The target is a DUF951 domain-containing protein from Chloroflexota, possibly one domain of a longer chain: MLPDLQLNDRLRLRKPHPCGSYEWTVVRLGADIGLECCKCKRRVLLTRRELSRRLKAILPQGEKNGQ

The starting binder is a nanobody (VHH): QVQLQESGGGLVQAGGSLRLSCAASGTTLSINIPGWYRQAPGKERELVASIFSDGSTNYADSVKGRFTISRDNAKNTVYLQMNSLKPEDTAVYYCAVLPFRGGYYYPEEQYWGQGTQVTVSS

Folding the sequences together gives this model.
């Protein structure tokens, strides 16, 4: 079960993006979750179930702590 | 309907070279992300190389400096030049394409070829 996500949360996934980065920023919330690769800035869309299976950690990230 | 057809695999001695090709139909490689993956027996499939629409590339650490991904947009074909091959490169190599639409790539909709065997003898 995913924790409550917020826009701009920083996530680490188990498998890398094709650019080699494991880290993502949440850029879209809804039925599906949009993530932007922190390295190449490309965006992927995952269902919440798919993200739950891929998620390794929610990373501590600077000033964007909205909850 | 997307089809990806790999070719160019085979048996080669260590230190040798092979060039893999993947011809695509039903998808546009200049827009989506083509890549090469490989799977050795008993191991998970792993990313080997990717090439993006802007020409930037990414490689697994184990193949950097030895493998080169390229594409020919006019032929809708992606290539993997494999040099200085090692026995640990032995695997089935898969062409894959990550679809792009509406500003997003869709990892769970990735298209896969049937694979081509590469065997590197010592």
């Amino acid at each position: 079960m995913l924790p409550d996500l917020q826009l701009n949360d920083r996530l680490r996934l188990r498998k890398p993006h094709p650019c080699g980065s494991y880290e993502w920023t949440v850029v879209r919330l809804g039925a599906d979750i949009g993530l932007e690769c922190c390295k190449c800035k490309r965006r992927v869309l995952l269902t919440r179930r798919e993200l739950s299976r891929r998620l390794k950690a929610i990373l501590p990230q600077g000033e964007k702590n909205g909850q | 309907q997307v089809q990806l057809q790999e070719s160019g695999g085979g048996l080669v001695q260590a230190g040798g070279s092979l060039r893999l090709s993947c011809a695509a139909s039903g998808t546009t490689l200049s827009i989506n992300i083509p890549g090469w993956y490989r799977q050795a027996p008993g191991k998970e499939r792993e990313l080997v190389a990717s090439i993006f629409s802007d020409g930037s590339t990414n490689y697994a650490d184990s193949v950097k400096g030895r493998f080169t991904i390229s594409r020919d947009n006019a032929k809708n074909t992606v290539y993997l030049q494999m040099n200085s091959l090692k026995p640990e490169d032995t695997a089935v190599y898969y062409c894959a394409v990550l679809p792009f639409r509406g500003g997003y790539y869709y990892p769970e909709e990735q298209y896969w070829g049937q694979g081509t065997q590469v065997t590197v003898s010592s």

The site has two main parts. A target loop around Pro18 meets the binder's CDR2, framework Leu47 and CDR3 Leu98. A target strand from Arg42 to Leu46 runs alongside CDR3, where binder Tyr105 forms backbone hydrogen bonds with Arg43 and Leu45. At the edges, binder Glu44, Asp54 and Glu108 form salt bridges with target Lys15, Arg42 and Arg54, respectively.

Residues are numbered sequentially along each chain, without an antibody numbering scheme. All structures and binding changes here are computed predictions, not measurements. Each candidate mutates the best design so far and is compared with it.

## Candidate 1: Tyr104Asp

Once Tyr104Asp is made, the predicted interaction with the target is severely undermined. In CDR3, the tyrosine lies against target Arg43, Val44 and Leu45. With aspartate, the model cannot place the binder reliably. A negative charge near an arginine sounds attractive, but apparently cannot replace the broad surface of the ring.

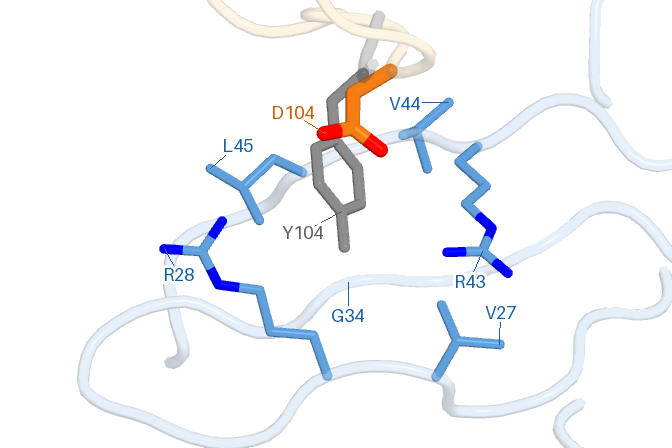
Tyr104Asp overlaid on the earlier pose near target Arg43, Val44 and Leu45, with the old side chain gray, the new one orange and target residues blue. Each close-up shows one of several predicted models, with close polar atoms joined by dashes; some don't hold up in repeat predictions, and the text doesn't count them.

## Candidate 2: Tyr104Pro

Per the model, Tyr104Pro probably lowers affinity sharply. No dependable pose emerges, so there are no new contacts to read. Proline removes the ring that covers the target strand, and it may also distort the backbone beside the hydrogen bonds of binder Tyr105.

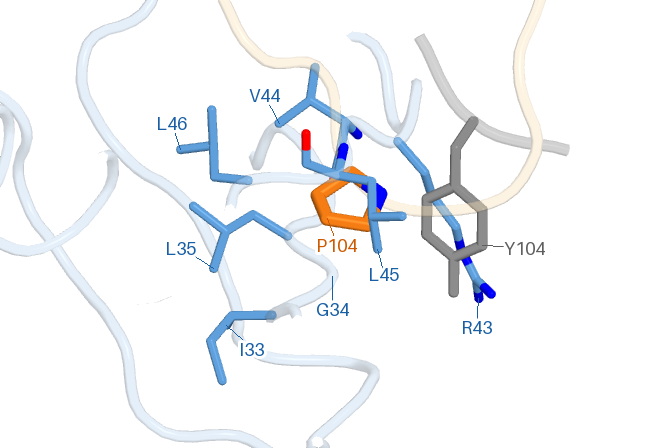
Tyr104Pro superimposed on the earlier pose, with target Gly34, Leu35 and Arg43 to Leu46.

## Candidate 3: Tyr104Thr

With Tyr104Thr in place, predicted binding falls steeply, and the binder's position is again uncertain. Threonine keeps a hydroxyl and suits extended backbones, but is probably too short to cover target Arg43 to Leu45 as tyrosine does.

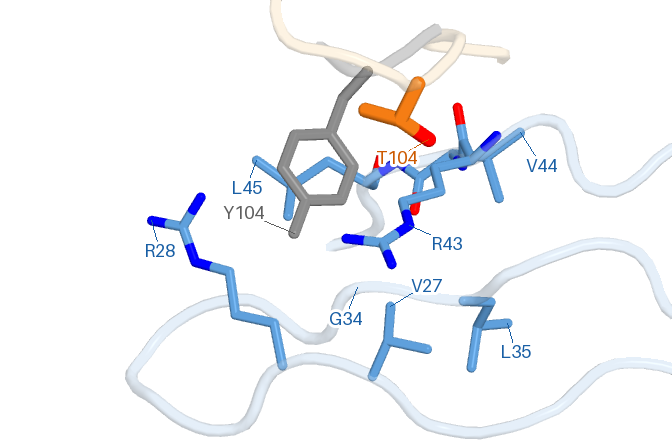
Tyr104Thr laid onto the earlier pose, among target Val27, Arg28 and Arg43 to Leu45.

## Candidate 4: Phe52Glu

What Phe52Glu does to predicted binding is leave it about as it is. This CDR2 phenylalanine touches target His17, Pro18, Cys19 and Arg42. Glutamate exchanges those contacts for a salt bridge with Arg42. Binder Ser50 and Asn58 lose their hydrogen bonds to the Pro18 backbone, while binder Glu108 gains bonds to target Thr47. Gains and losses seem to cancel, and the mutation is not kept.

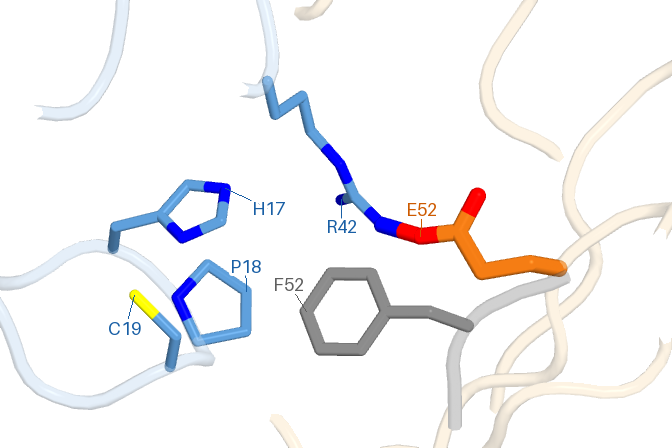
Phe52Glu beside target His17, Pro18, Cys19 and Arg42.

## Candidate 5: Phe52Asp

Phe52Asp, compared with the best design so far, produces roughly equivalent predicted binding. The shorter acid also pairs with target Arg42, and binder Glu108 again reaches target Thr47. This time binder Ser50 and Leu98 lose contact with target Pro18. Either acid appears to compensate for the ring without improving on it, so Phe52 stays.

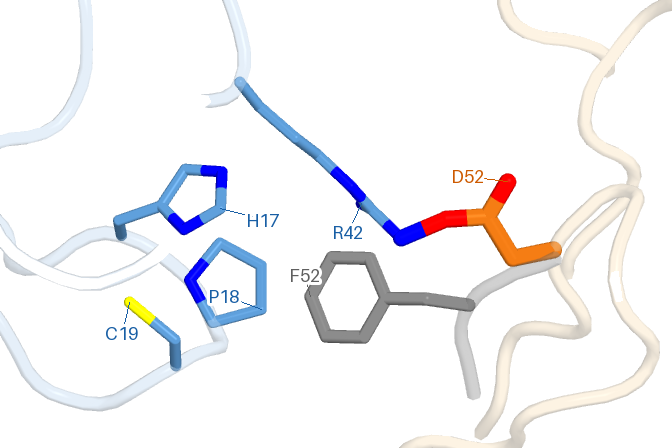
Phe52Asp with target Arg42 and the loop from His17 to Cys19.

## Candidate 6: Tyr104Gln

Once Tyr104Gln is made, the modelled interaction is greatly weakened. The tyrosine's contacts with the target strand give way to an unresolved binding arrangement. Glutamine is longer than threonine and uncharged, which suggests that reach and hydrogen bonding are insufficient here.

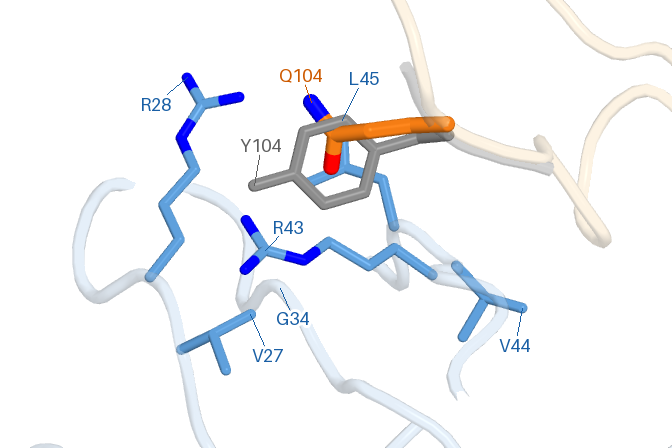
Tyr104Gln near target Val27, Arg28, Gly34 and Arg43 to Leu45.

## Candidate 7: Asn58Ser and Glu108Trp

Per the model, Asn58Ser with Glu108Trp probably lowers affinity. In CDR2, Asn58 touches target Pro18 and Cys19 and hydrogen-bonds to the Pro18 backbone. In CDR3, Glu108 pairs with target Arg54 but sits near the like charge of target Glu50. The candidate has no trustworthy pose. Serine may be too short or tryptophan too bulky, and we cannot separate their effects.

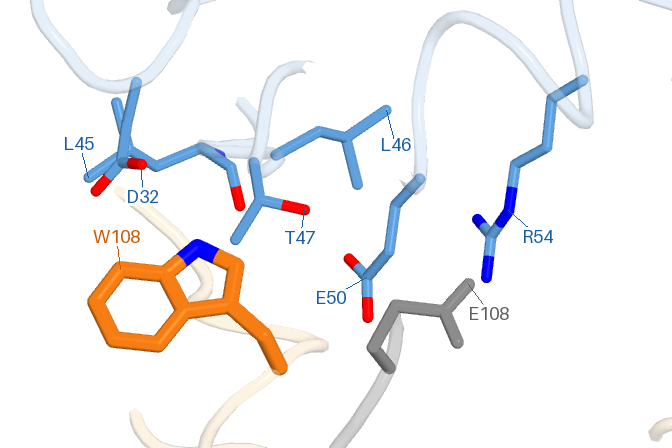
Glu108Trp near target Leu46, Thr47, Glu50 and Arg54.

## Candidate 8: Asp54Gly and Pro107Ala

With Asp54Gly and Pro107Ala in place, predicted binding drops heavily, and the model settles on no clear placement. Glycine removes the CDR2 acid that pairs with target Arg42. Alanine replaces a rigid CDR3 ring resting against target Val44 and Leu46. Either loss could matter, as could the added flexibility.

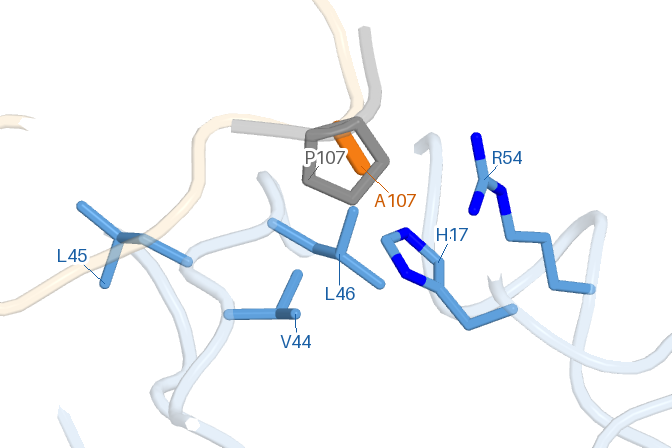
Pro107Ala beside target Val44, Leu45, Leu46 and Arg54.

## Candidate 9: Tyr104Lys

What Tyr104Lys does to predicted binding is weaken it drastically, leaving the pose in doubt. Lysine has a long hydrocarbon stem but no flat face to lay over the target strand. Repulsion from target Arg43 is possible, but since neutral and acidic replacements also fare badly, the missing ring is the simpler explanation.

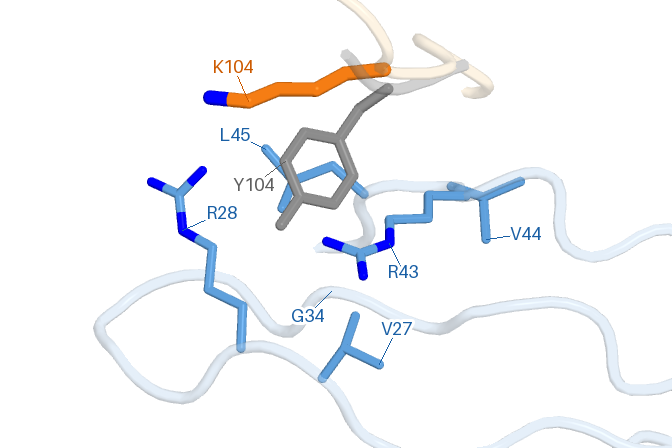
Tyr104Lys overlaid on the earlier pose, near target Arg28 and Arg43 to Leu45.

## Candidate 10: Asn58Asp and Pro107Ser

Asn58Asp with Pro107Ser produces much looser predicted binding than the best design so far, with no credible pose. Aspartate has asparagine's shape but cannot normally donate a hydrogen bond to the target's Pro18 carbonyl. Serine puts a small polar group where proline meets target Val44 and Leu46. Both are plausible costs. The starting design remains the best so far.

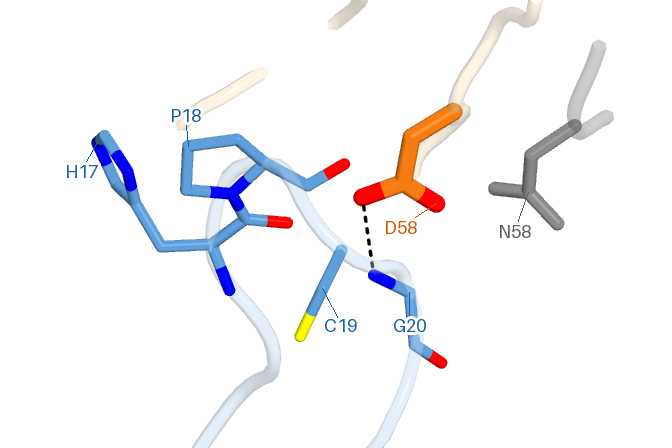
Asn58Asp beside the target loop from His17 to Gly20.

## Candidate 11: Tyr104Trp

Once Tyr104Trp is made, the predicted interaction is greatly strengthened. Tryptophan keeps the contacts with target Arg43, Val44 and Leu45 and extends to Val27, Arg28 and Gly34. Nearby, binder Tyr105 gains contact with target Val44. Binder Glu108 gives up its salt bridge to target Arg54 but reaches Leu46 and the Thr47 backbone.

Glycine has no side chain, so target Gly34 plausibly leaves room for a large ring to lie across the strands. A preference for broad aromatic surface fits every substitution tried here. We carry Trp104 forward.

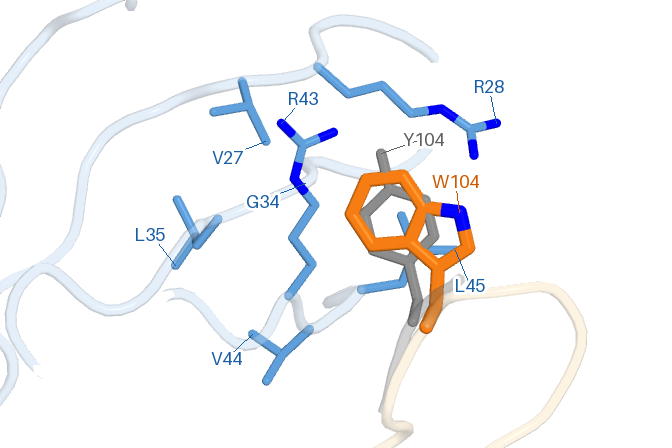
Tyr104Trp among target Val27, Arg28, Gly34 and Arg43 to Leu45.

## Candidate 12: Asp54Tyr and Leu98Met

Per the model, Asp54Tyr with Leu98Met probably reduces affinity. Tyrosine loses the salt bridge with target Arg42 and finds no lasting contact of its own. Methionine touches target Pro18, as leucine does. The lost charge pair is the visible difference, but a poorer fit of methionine cannot be excluded. Neither mutation is kept.

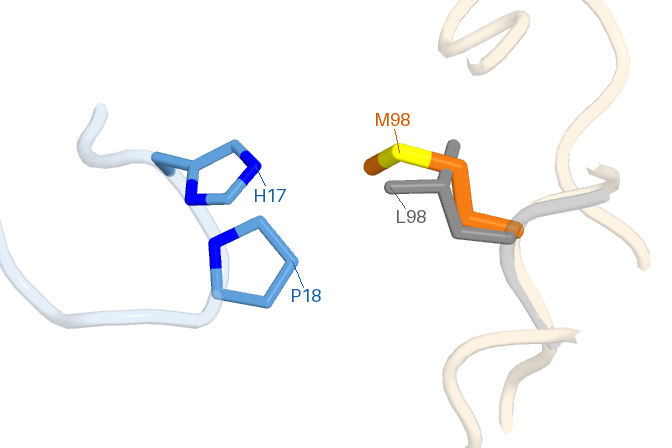
Leu98Met next to target His17 and Pro18.

## Candidate 13: Glu108Arg

With Glu108Arg in place, predicted binding falls. In the best design so far, the glutamate touches target Leu46, Thr47 and Glu50 and hydrogen-bonds to Thr47. Arginine removes the like-charge pairing with Glu50, still touches that residue and bonds to it through the backbone. However, it forms no salt bridge and loses Leu46 and Thr47. A long positive side chain may fit poorly near target Arg54.

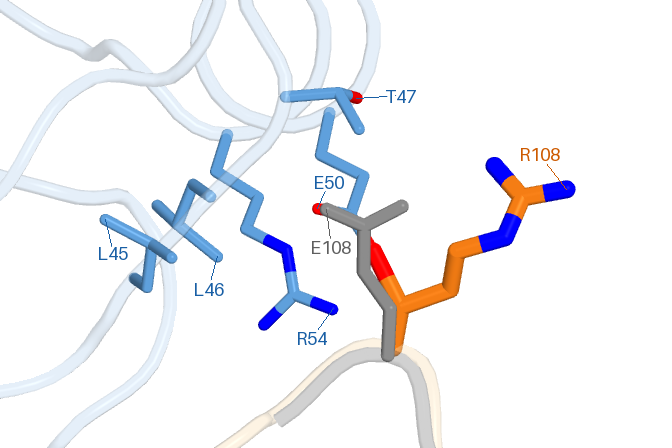
Glu108Arg near target Leu46, Thr47, Glu50 and Arg54.

## Candidate 14: Glu108Gly

What Glu108Gly does to predicted binding is strengthen it. Glycine gives up the hydrogen bonds to target Thr47 and only grazes Leu46, Glu50 and Arg54. Meanwhile, the backbone of binder Pro107 gains a hydrogen bond to target Arg54.

Relief of repulsion from Glu50 may help, but arginine removes that too. Small size or backbone freedom probably matters, letting CDR3 settle against the target helix. Gly108 joins Trp104 in the best design so far.

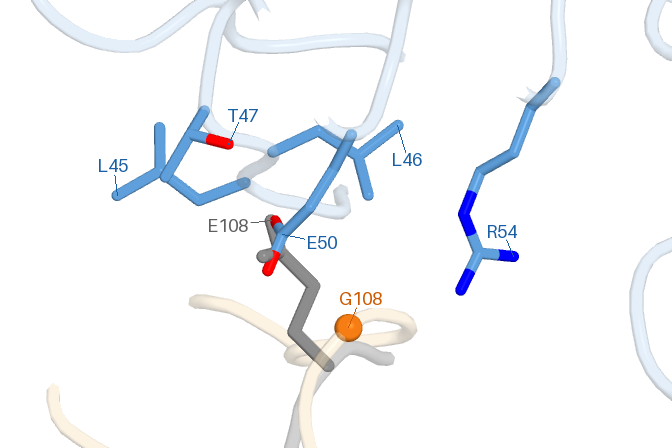
Glu108Gly with target Leu46, Thr47, Glu50 and Arg54.

## Candidate 15: Phe52Trp and Tyr106Ile

Phe52Trp with Tyr106Ile produces far looser predicted binding than the best design so far. At position 52, tryptophan keeps target Pro18 and Arg42 but trades Cys19 for His17. In CDR3, isoleucine only brushes the target Leu45 that tyrosine rests against. Binder Ile33, Ser50 and Leu98 all lose contact with target Pro18. Both parts of the site appear disturbed, so we cannot blame either mutation alone.

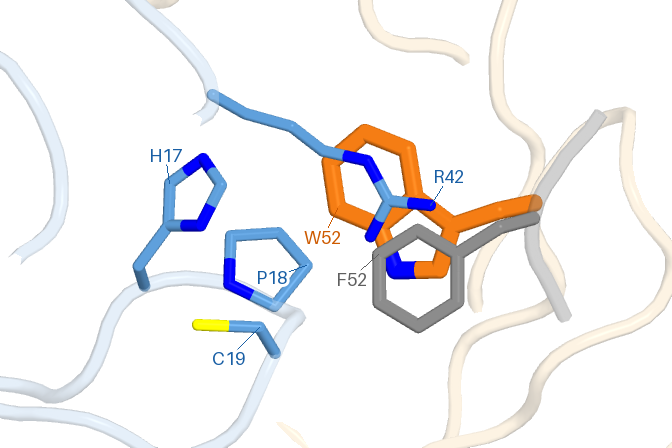
Phe52Trp beside target His17, Pro18, Cys19 and Arg42.

## Candidate 16: Phe52Tyr

Once Phe52Tyr is made, the predicted interaction is badly undermined. The ring keeps target Arg42 but loses Pro18 and Cys19, and binder Asn58 loses its bond to the Pro18 backbone. The added hydroxyl may displace the ring. The acids, tested in an earlier background, also leave this loop, but they gain a salt bridge that tyrosine cannot offer. Phe52 stays.

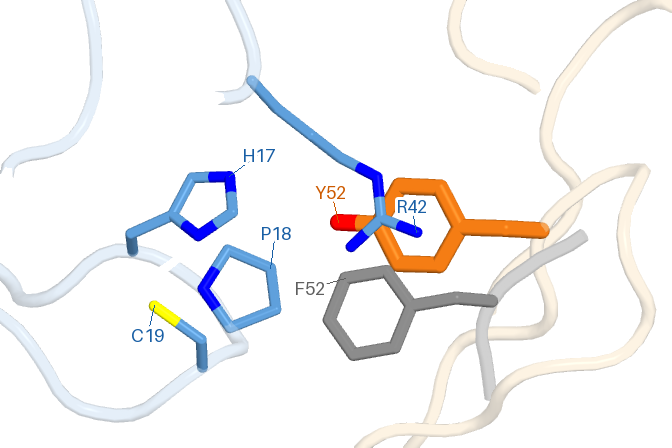
Phe52Tyr with target Arg42 and His17 to Cys19.

## Candidate 17: Thr28Ile and Gln110Met

Per the model, Thr28Ile with Gln110Met probably boosts affinity. Both mutations, in CDR1 and CDR3 respectively, make a polar position more hydrophobic. Neither position holds a persistent target contact before or after, so the contacts do not explain the gain. We carry both forward without knowing which matters.

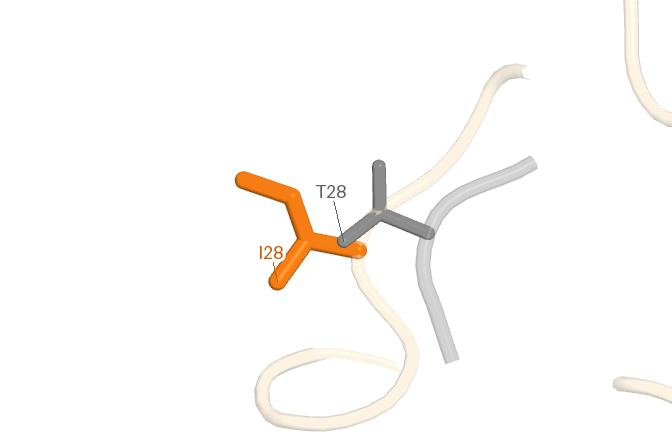
Thr28Ile, with no target residue close enough to draw.

## Candidate 18: Asn58Gln

With Asn58Gln in place, predicted binding falls sharply. Glutamine still touches target Cys19 but loses Pro18, including the backbone hydrogen bond. The backbone of binder framework Arg45 also loses a bond to target Lys15. The amide chemistry is unchanged, so the extra methylene probably puts it out of register. Asn58 stays.

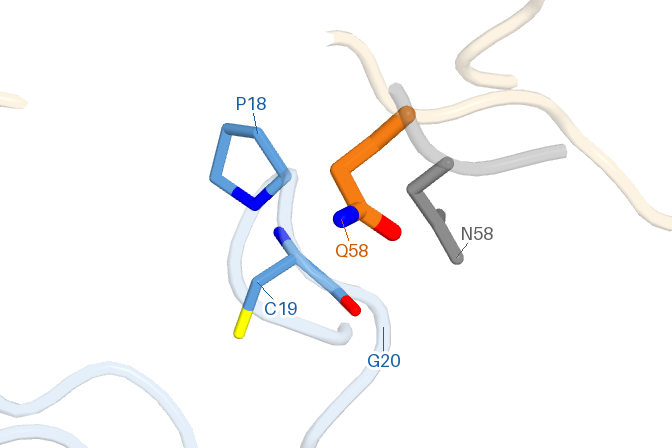
Asn58Gln beside target Pro18, Cys19 and Gly20.

## What the target wants

The best design overall is candidate 17, which carries Thr28Ile, Tyr104Trp, Glu108Gly and Gln110Met. It is predicted to bind far better than the start, with a confidently modelled interface.

Its sequence is: QVQLQESGGGLVQAGGSLRLSCAASGTILSINIPGWYRQAPGKERELVASIFSDGSTNYADSVKGRFTISRDNAKNTVYLQMNSLKPEDTAVYYCAVLPFRGGWYYPGEMYWGQGTQVTVSS

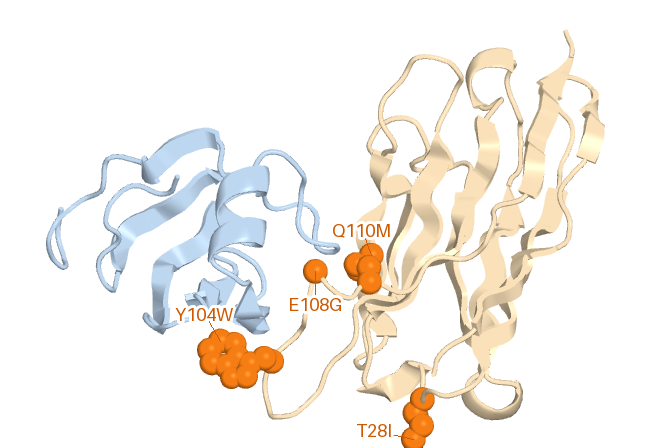
The final complex, with the target pale blue, the binder pale orange and side chains that differ from the start as orange spheres.

Along the target strands, the predictions favor a large aromatic at binder position 104, with tryptophan ahead of tyrosine. Binder Tyr105 supplies the backbone pairing, while Tyr106 and Pro107 cover target Val44 to Leu46, although none of these binder residues is tested alone. Beside the target helix, glycine is preferred at position 108.

Around target Pro18, the predictions favor a close fit. Binder Ile33, Leu47, Ser50, Phe52 and Leu98 surround the proline, and the short amide of Asn58 bonds to its backbone. An acid at 52 is tolerated in the starting background, without gain. At the rim, binder Glu44 pairs with target Arg14 and Lys15. Both candidates that replace binder Asp54 fare worse, but each has a second mutation, and its salt bridge is absent from the final interface. Ile28 and Met110 are favored as a pair, for reasons unknown.

The predictions argue against non-aromatic residues at 104, tyrosine at 52, glutamine at 58 and arginine at 108. Extra bulk is favored where the target strands appear to leave room, and is best avoided around the Pro18 loop.